Nanobody variants against the thioesterase THEM4

Target, bacterial acyl-coenzyme A thioesterase THEM4: MSEPIQNFYPDDVAICYGCGRNNEHGLHIQTHWDGEEGIARFIPKPYHTAFPGYVYGGLLASLIDCHSIGTAIAATYEAEGRAPNTEPEITYVTGNLNVSYLKPTPIGVELVLRSRVKALHERKAIITTSLYADGVETVRGETVAVRVPSRATMGQKDSQ

Starting nanobody (VHH): DVQLVESGGGLVQPGGSLRLSCAASGFTVYSATMGWFRQAPGKEREFIGAILQGTDVGYYEVSEKGRFTISRDNSKNTLYLQMNSLRPEDTAVYYCAAKVKRGTDGPLDYWGQGTLVTVSS

A model of the two together, with the target as the first chain:
Amino acid sequence: MSEPIQNFYPDDVAICYGCGRNNEHGLHIQTHWDGEEGIARFIPKPYHTAFPGYVYGGLLASLIDCHSIGTAIAATYEAEGRAPNTEPEITYVTGNLNVSYLKPTPIGVELVLRSRVKALHERKAIITTSLYADGVETVRGETVAVRVPSRATMGQKDSQ
Amino acid sequence: DVQLVESGGGLVQPGGSLRLSCAASGFTVYSATMGWFRQAPGKEREFIGAILQGTDVGYYEVSEKGRFTISRDNSKNTLYLQMNSLRPEDTAVYYCAAKVKRGTDGPLDYWGQGTLVTVSS
């Protein structure tokens, strides 16, 4: 996918700290789906540190969270045979985020996140994500993405 | 060359069952997202369900869940649609489709020619 999936999020809700393109203080993670995996790249700033020389673990979890949700969205559009600019929009929220810190992640290098769909169900998706620094997997995640009604349907919901 | 060939359509009575096959060539069915669609006379093509590349579980349009099952046989390079409890409203041409090209946006790349299913007394 030539554009990241986050470019297709509706403008009025693209304010997430992790991936919202309209949050000037956000991380702006961008997920590129290629039909097999979601790929994101991120360069931590010096202030994203935990111990000197290493990236804060909470930041790494934030990257995995938003990148995994972006992957679930892109994969679901593909499964339905729809382009990501079509209505109704596909929306997921994080139902579970499981993160394993395998090795310390050094600061000062580009991080690469690779996500795959483990399972796609009607109301949830299970996404596995590996985070690499210099080709070494340092963090691994499994995310349960929970599908929620579209923004149009949410405006008409029965208040339940 | 990529080809998708549906078979197994025909006349079936209401309440009956039918299994459609989609034989694929030019790619492996496990490595592609594949789905089933149908088009009744005078209506738009509608999504039935799909299996995402690299997964083993079908993803279905909510209204079709429970009656239809999608599966693959990797050894025969074939996608299946099992249809149970058929109704006259299920009468349509059924299409198999696949997304084979990686890195492209948009809908499924390849479509079969279709197989007619008629549900009638």

The site centred on a target helix carrying E78, A79 and E80. It was flanked by an acidic loop, D34 to E36, and by strands bearing V117, L120, H121 and R147. All three CDRs and part of the nanobody framework made contact. Numbering is sequential along each chain and follows no antibody scheme. All structures and effects on binding were computed, not measured. Each mutant was made from, and compared with, the best design up to that point, called the parent.

1. L108Y replaced a CDR3 leucine that only grazed target E78 and G81. The mutant ranked lower. It could not be placed on the target with confidence, so no contacts were available to explain the result.

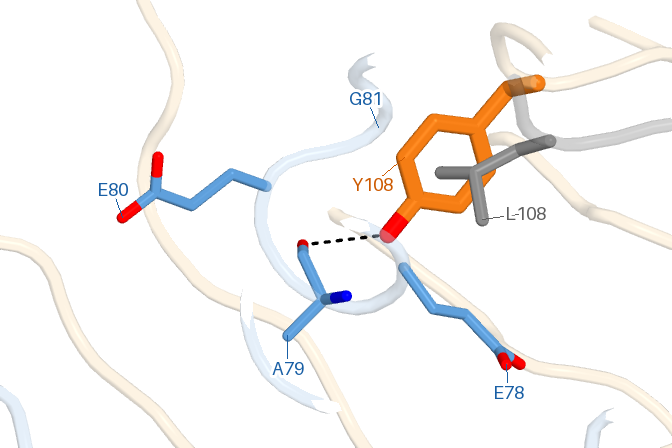
L108Y near target E78, A79, E80 and G81, with the old side chain gray, the new one orange and target residues blue. Throughout, dashed lines are the polar contacts of just the one model drawn; only those that persist from model to model count as bonds in the text.

2. Y59F removed the hydroxyl from a CDR2 tyrosine that lay against target A79, E80, L120, H121 and E122 and hydrogen-bonded to E80 and R147. Predicted binding was greatly reduced. No reliable pose emerged, but since phenylalanine keeps the ring, the hydroxyl's hydrogen bonds were probably important.

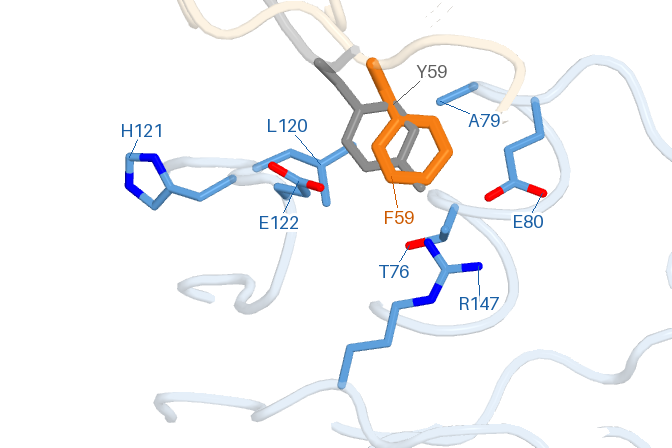
Y59F among target A79, E80, L120, H121 and R147.

3. Y59I exchanged the same tyrosine, which bridged the target's helix and strands, for a branched aliphatic residue. This mutant ranked far worse than the parent. Its placement was uncertain, though isoleucine could supply neither the hydroxyl nor the broad ring.

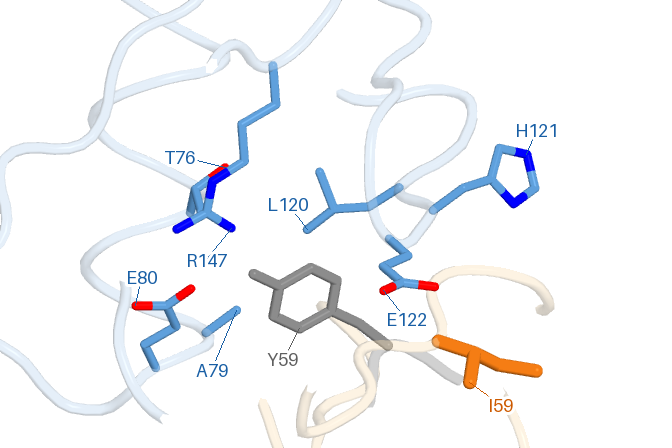
Y59I with target E80, L120, H121 and R147.

4. Q53R changed a CDR2 glutamine that touched target E36 and hydrogen-bonded to its backbone. Predicted binding was greatly improved, and the mutant became the parent. The arginine lay along target G35 and E36, hydrogen-bonded to the G35 backbone and formed a salt bridge with E78. Linking the acidic loop to the helix probably outweighed the losses elsewhere, which included backbone hydrogen bonds from binder Y60 and G103.

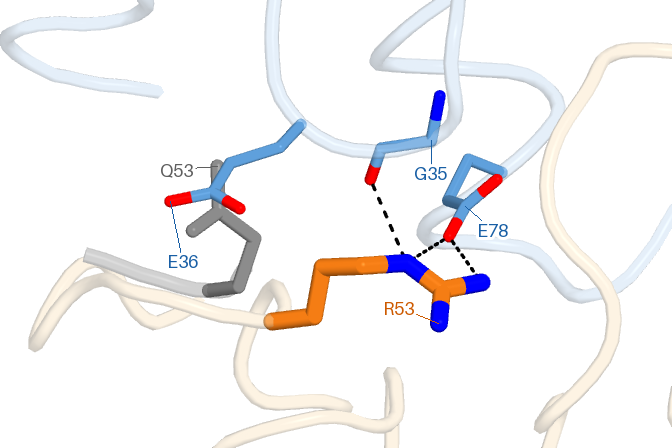
Q53R beside target G35, E36 and E78.

5. G103H added a side chain to a CDR3 glycine that made only light contact with target S2, W33, D34, G35 and E78. The result was a poorer predicted binder. Histidine touched target M1 and D34 and hydrogen-bonded to the backbones of M1 and W33, so the contacts alone did not account for the decline.

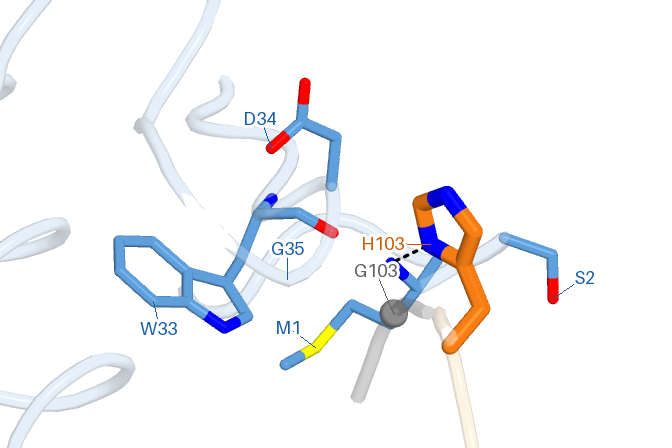
G103H near target M1, S2, W33, D34 and G35.

6. R102Y replaced a CDR3 arginine that formed a salt bridge with target E36. The edit was expected to hurt binding. Tyrosine still rested against E36, but a neutral ring could not pair with its charge, which was the likely cost beside this acidic loop.

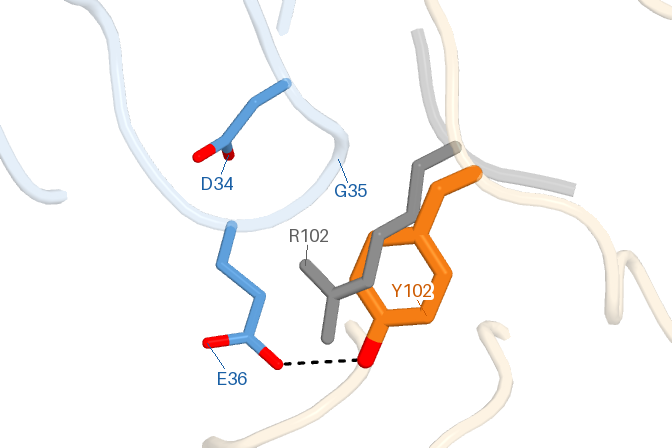
R102Y beside target D34, G35 and E36.

7. G103S put a small polar residue in place of the glycine skimming the target's acidic loop. The mutant ranked lower, although serine gained a hydrogen bond to the backbone of target D34. Binder T104 lost contact with target W33. Since both serine and histidine added bonds without benefit, this part of CDR3 may have needed the backbone freedom of glycine.

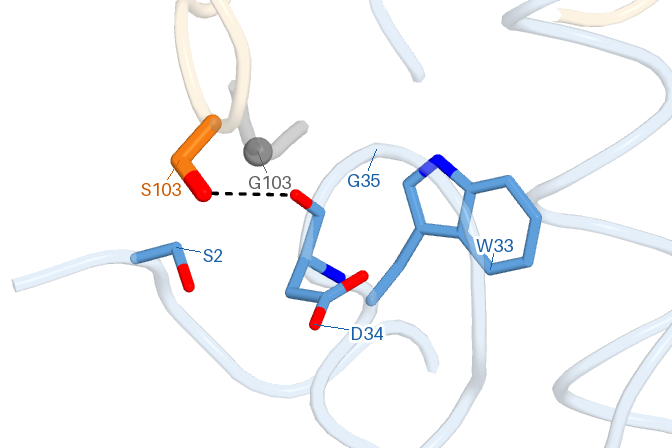
G103S near target S2, W33, D34 and G35.

8. R53N shortened and neutralized the CDR2 residue spanning target G35, E36 and E78. Predicted binding was reduced. Asparagine kept the hydrogen bond to the G35 backbone but lost the packing and the E78 salt bridge, and the nanobody shifted on the target. The backbone bond alone was apparently not enough.

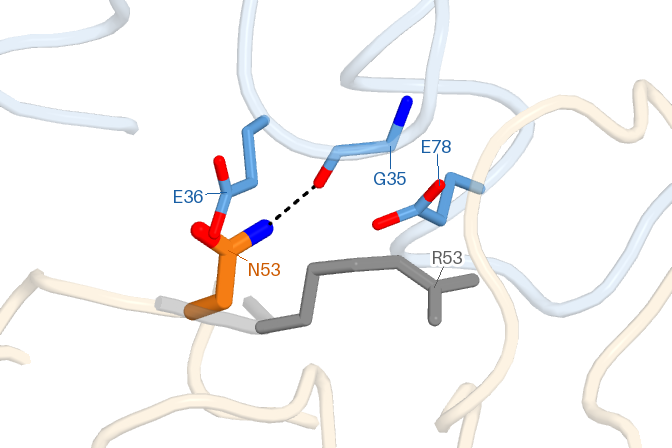
R53N with target G35, E36 and E78.

9. G58T replaced a CDR2 glycine that lay just within reach of target L120. The mutant ranked higher and was carried forward. Threonine also made only marginal contact with L120, leaving the gain unexplained by contacts. One possibility is that a β-branched residue steadied the backbone next to binder Y59.

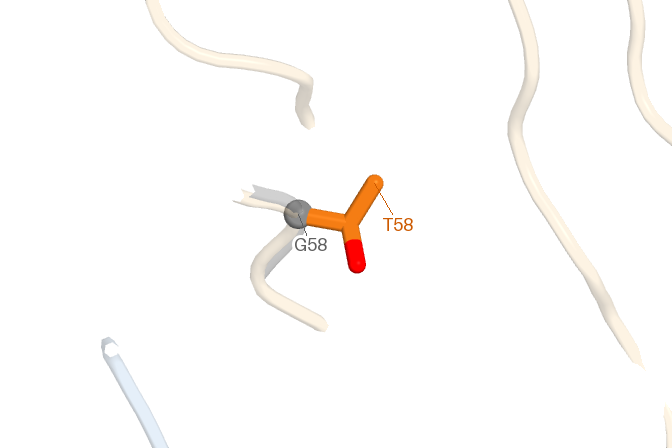
G58T in CDR2, with no target residue close enough to be drawn.

10. R53K kept the positive charge of the arginine that bonded to the target's G35 backbone and E78 side chain. It was a much poorer predicted binder. Lysine still lay along target G35 and E36 but made neither polar interaction, and binder R102 lost its bonds to target D34 and E36. The position appeared to need arginine's reach and multiple hydrogen-bond donors as well as its charge.

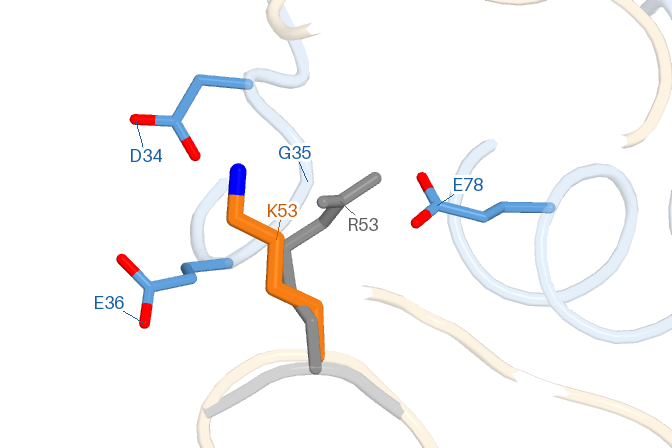
R53K near target D34, G35, E36 and E78.

11. L108Y was made again, now in a parent carrying Q53R and G58T, where the leucine rested against target G81. Predicted binding was improved, and this mutant became the parent. Tyrosine packed against target A79 and G81 and hydrogen-bonded to the A79 backbone. Binder K99 and R102 also gained salt bridges with target E78 and D34, respectively. The same edit had ranked lower in the starting design, so the intervening edits may have positioned the nanobody to let the ring reach the end of the helix. Their separate parts in that reversal were not tested.

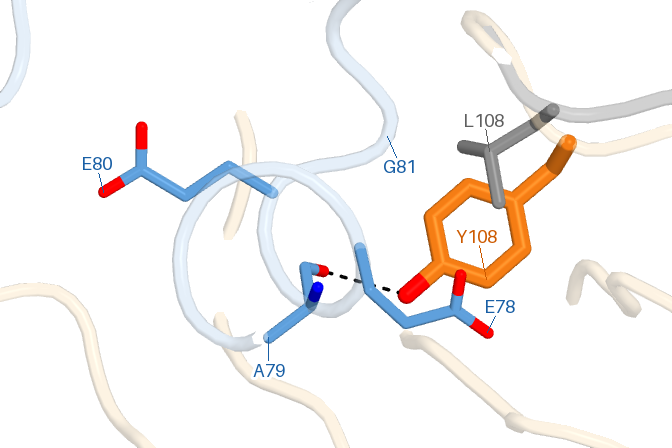
L108Y beside target E78, A79, E80 and G81.

12. T33R placed a long cationic side chain in CDR1, where threonine had touched and hydrogen-bonded to target E78. The mutant ranked far lower. No dependable pose was obtained. Although its charge suited the glutamate, arginine may have been too large for a spot where binder R53 and K99 already converged.

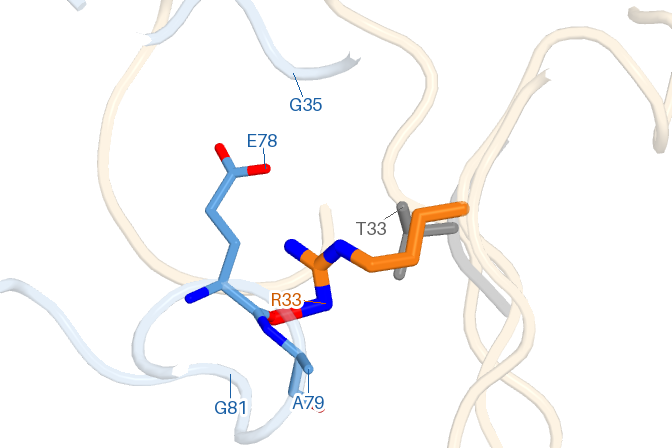
T33R near target G35, E78, A79 and G81.

13. T33I kept the β-branch of that threonine but removed the hydroxyl available to target E78. Predicted binding was reduced. Isoleucine packed against target E78 and A79 without the hydrogen bond, and binder A50 lost contact with A79. Together with T33R, this suggested a preference for a small polar residue.

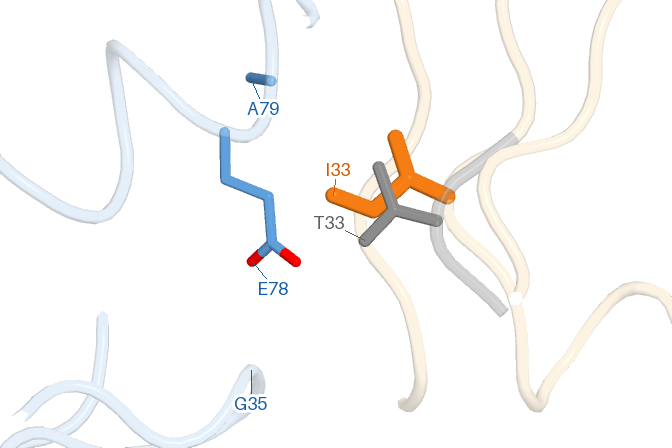
T33I with target G35, E78 and A79.

14. Y108R replaced the CDR3 tyrosine that covered target A79 and G81 and bonded to the A79 backbone. The edit was expected to hurt binding severely. Arginine found no stable contact with the target, and the salt bridge from binder K99 to target E78 disappeared. In this parent, a ring fitted against the helix end seemed more useful than another positive charge.

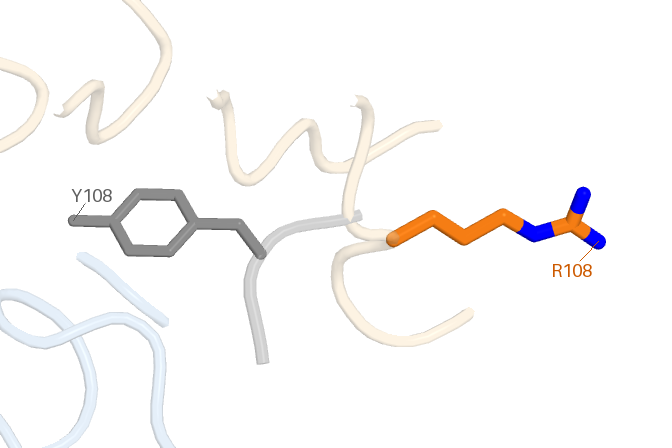
Y108R, with the old binder laid onto the new pose and no target residue close enough to be drawn.

15. Y59I was repeated in the current parent, where the tyrosine touched target T76, A79, E80, L120 and H121 and hydrogen-bonded to E80 and R147. Once again the mutant ranked far worse. Isoleucine retained only the contact with target L120. The gains made elsewhere evidently could not compensate for the lost bonds and packing.

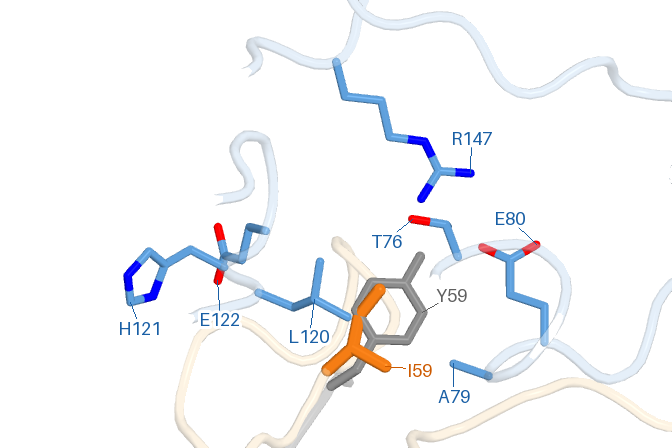
Y59I among target T76, A79, E80, L120, H121 and R147.

16. R53W put a large aromatic residue in place of the arginine linking the target's acidic loop to E78. Predicted binding was sharply reduced. Tryptophan covered target G35 and E36 but made neither the backbone hydrogen bond nor the salt bridge. Like glutamine, asparagine and lysine, it lacked the pairing with E78, the likeliest shared reason that all ranked below arginine.

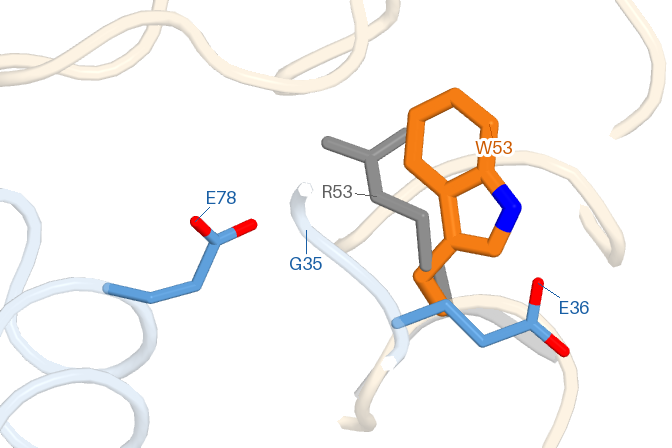
R53W beside target G35, E36 and E78.

17. V29I slightly enlarged a CDR1 valine that had no persistent contact with the target. Predicted binding was essentially unchanged, and the parent was kept. Isoleucine likewise stayed off the interface, and the contacts gained and lost elsewhere appeared to have little net effect.

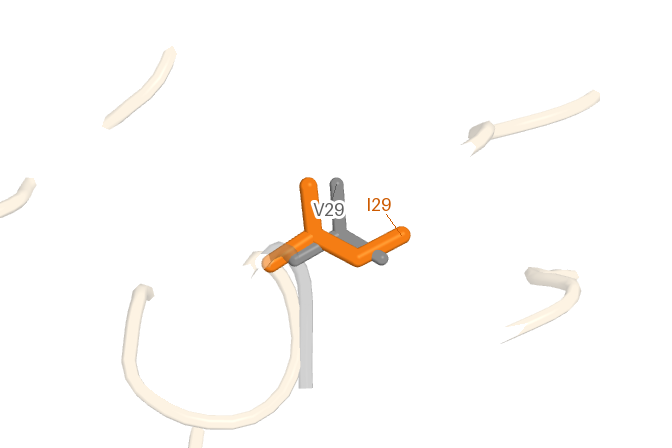
V29I in CDR1, with no target residue close enough to be drawn.

The best design overall carried Q53R, G58T and L108Y, ranked far higher than the start and had a confidently predicted interface.

Final nanobody: DVQLVESGGGLVQPGGSLRLSCAASGFTVYSATMGWFRQAPGKEREFIGAILRGTDVTYYEVSEKGRFTISRDNSKNTLYLQMNSLRPEDTAVYYCAAKVKRGTDGPYDYWGQGTLVTVSS

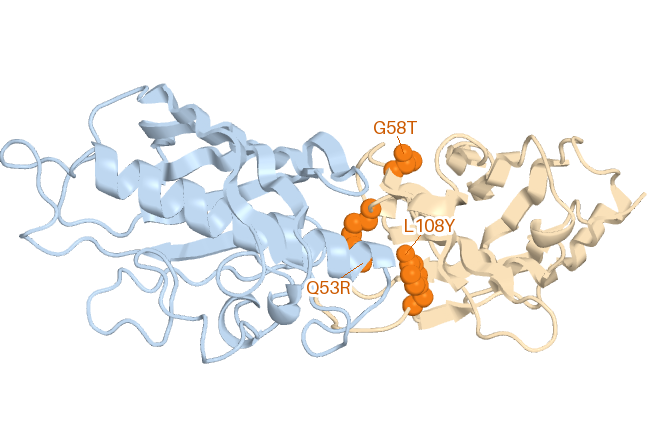
The whole final complex, with the target pale blue, the binder pale orange and the side chains that differ from the start as orange spheres.

The predictions favored a binder that gripped the target's E78 to E80 helix segment and tied it to the surfaces on either side. Binder position 59 needed tyrosine, with its ring against the helix and strands and its hydroxyl available to target E80 and R147. Position 53 needed arginine to span target G35 and E78. Around these, the preferred binder residues were a small polar threonine at 33, a cationic arginine at 102 facing the acidic loop, and glycine at 103. Threonine was favored over glycine at 58, and tyrosine at 108 was favored once R53 and T58 were present.

The predictions argued against removing the hydroxyl at 33 or 59, adding a side chain at 103, or trading the arginines at 53 and 102 for aromatic rings. They also argued against relying on positive charge simply because the site is acidic: arginine at 33 or 108 and lysine at 53 all ranked far lower. Charge appeared to help only where the side chain could reach and pair with a particular carboxylate.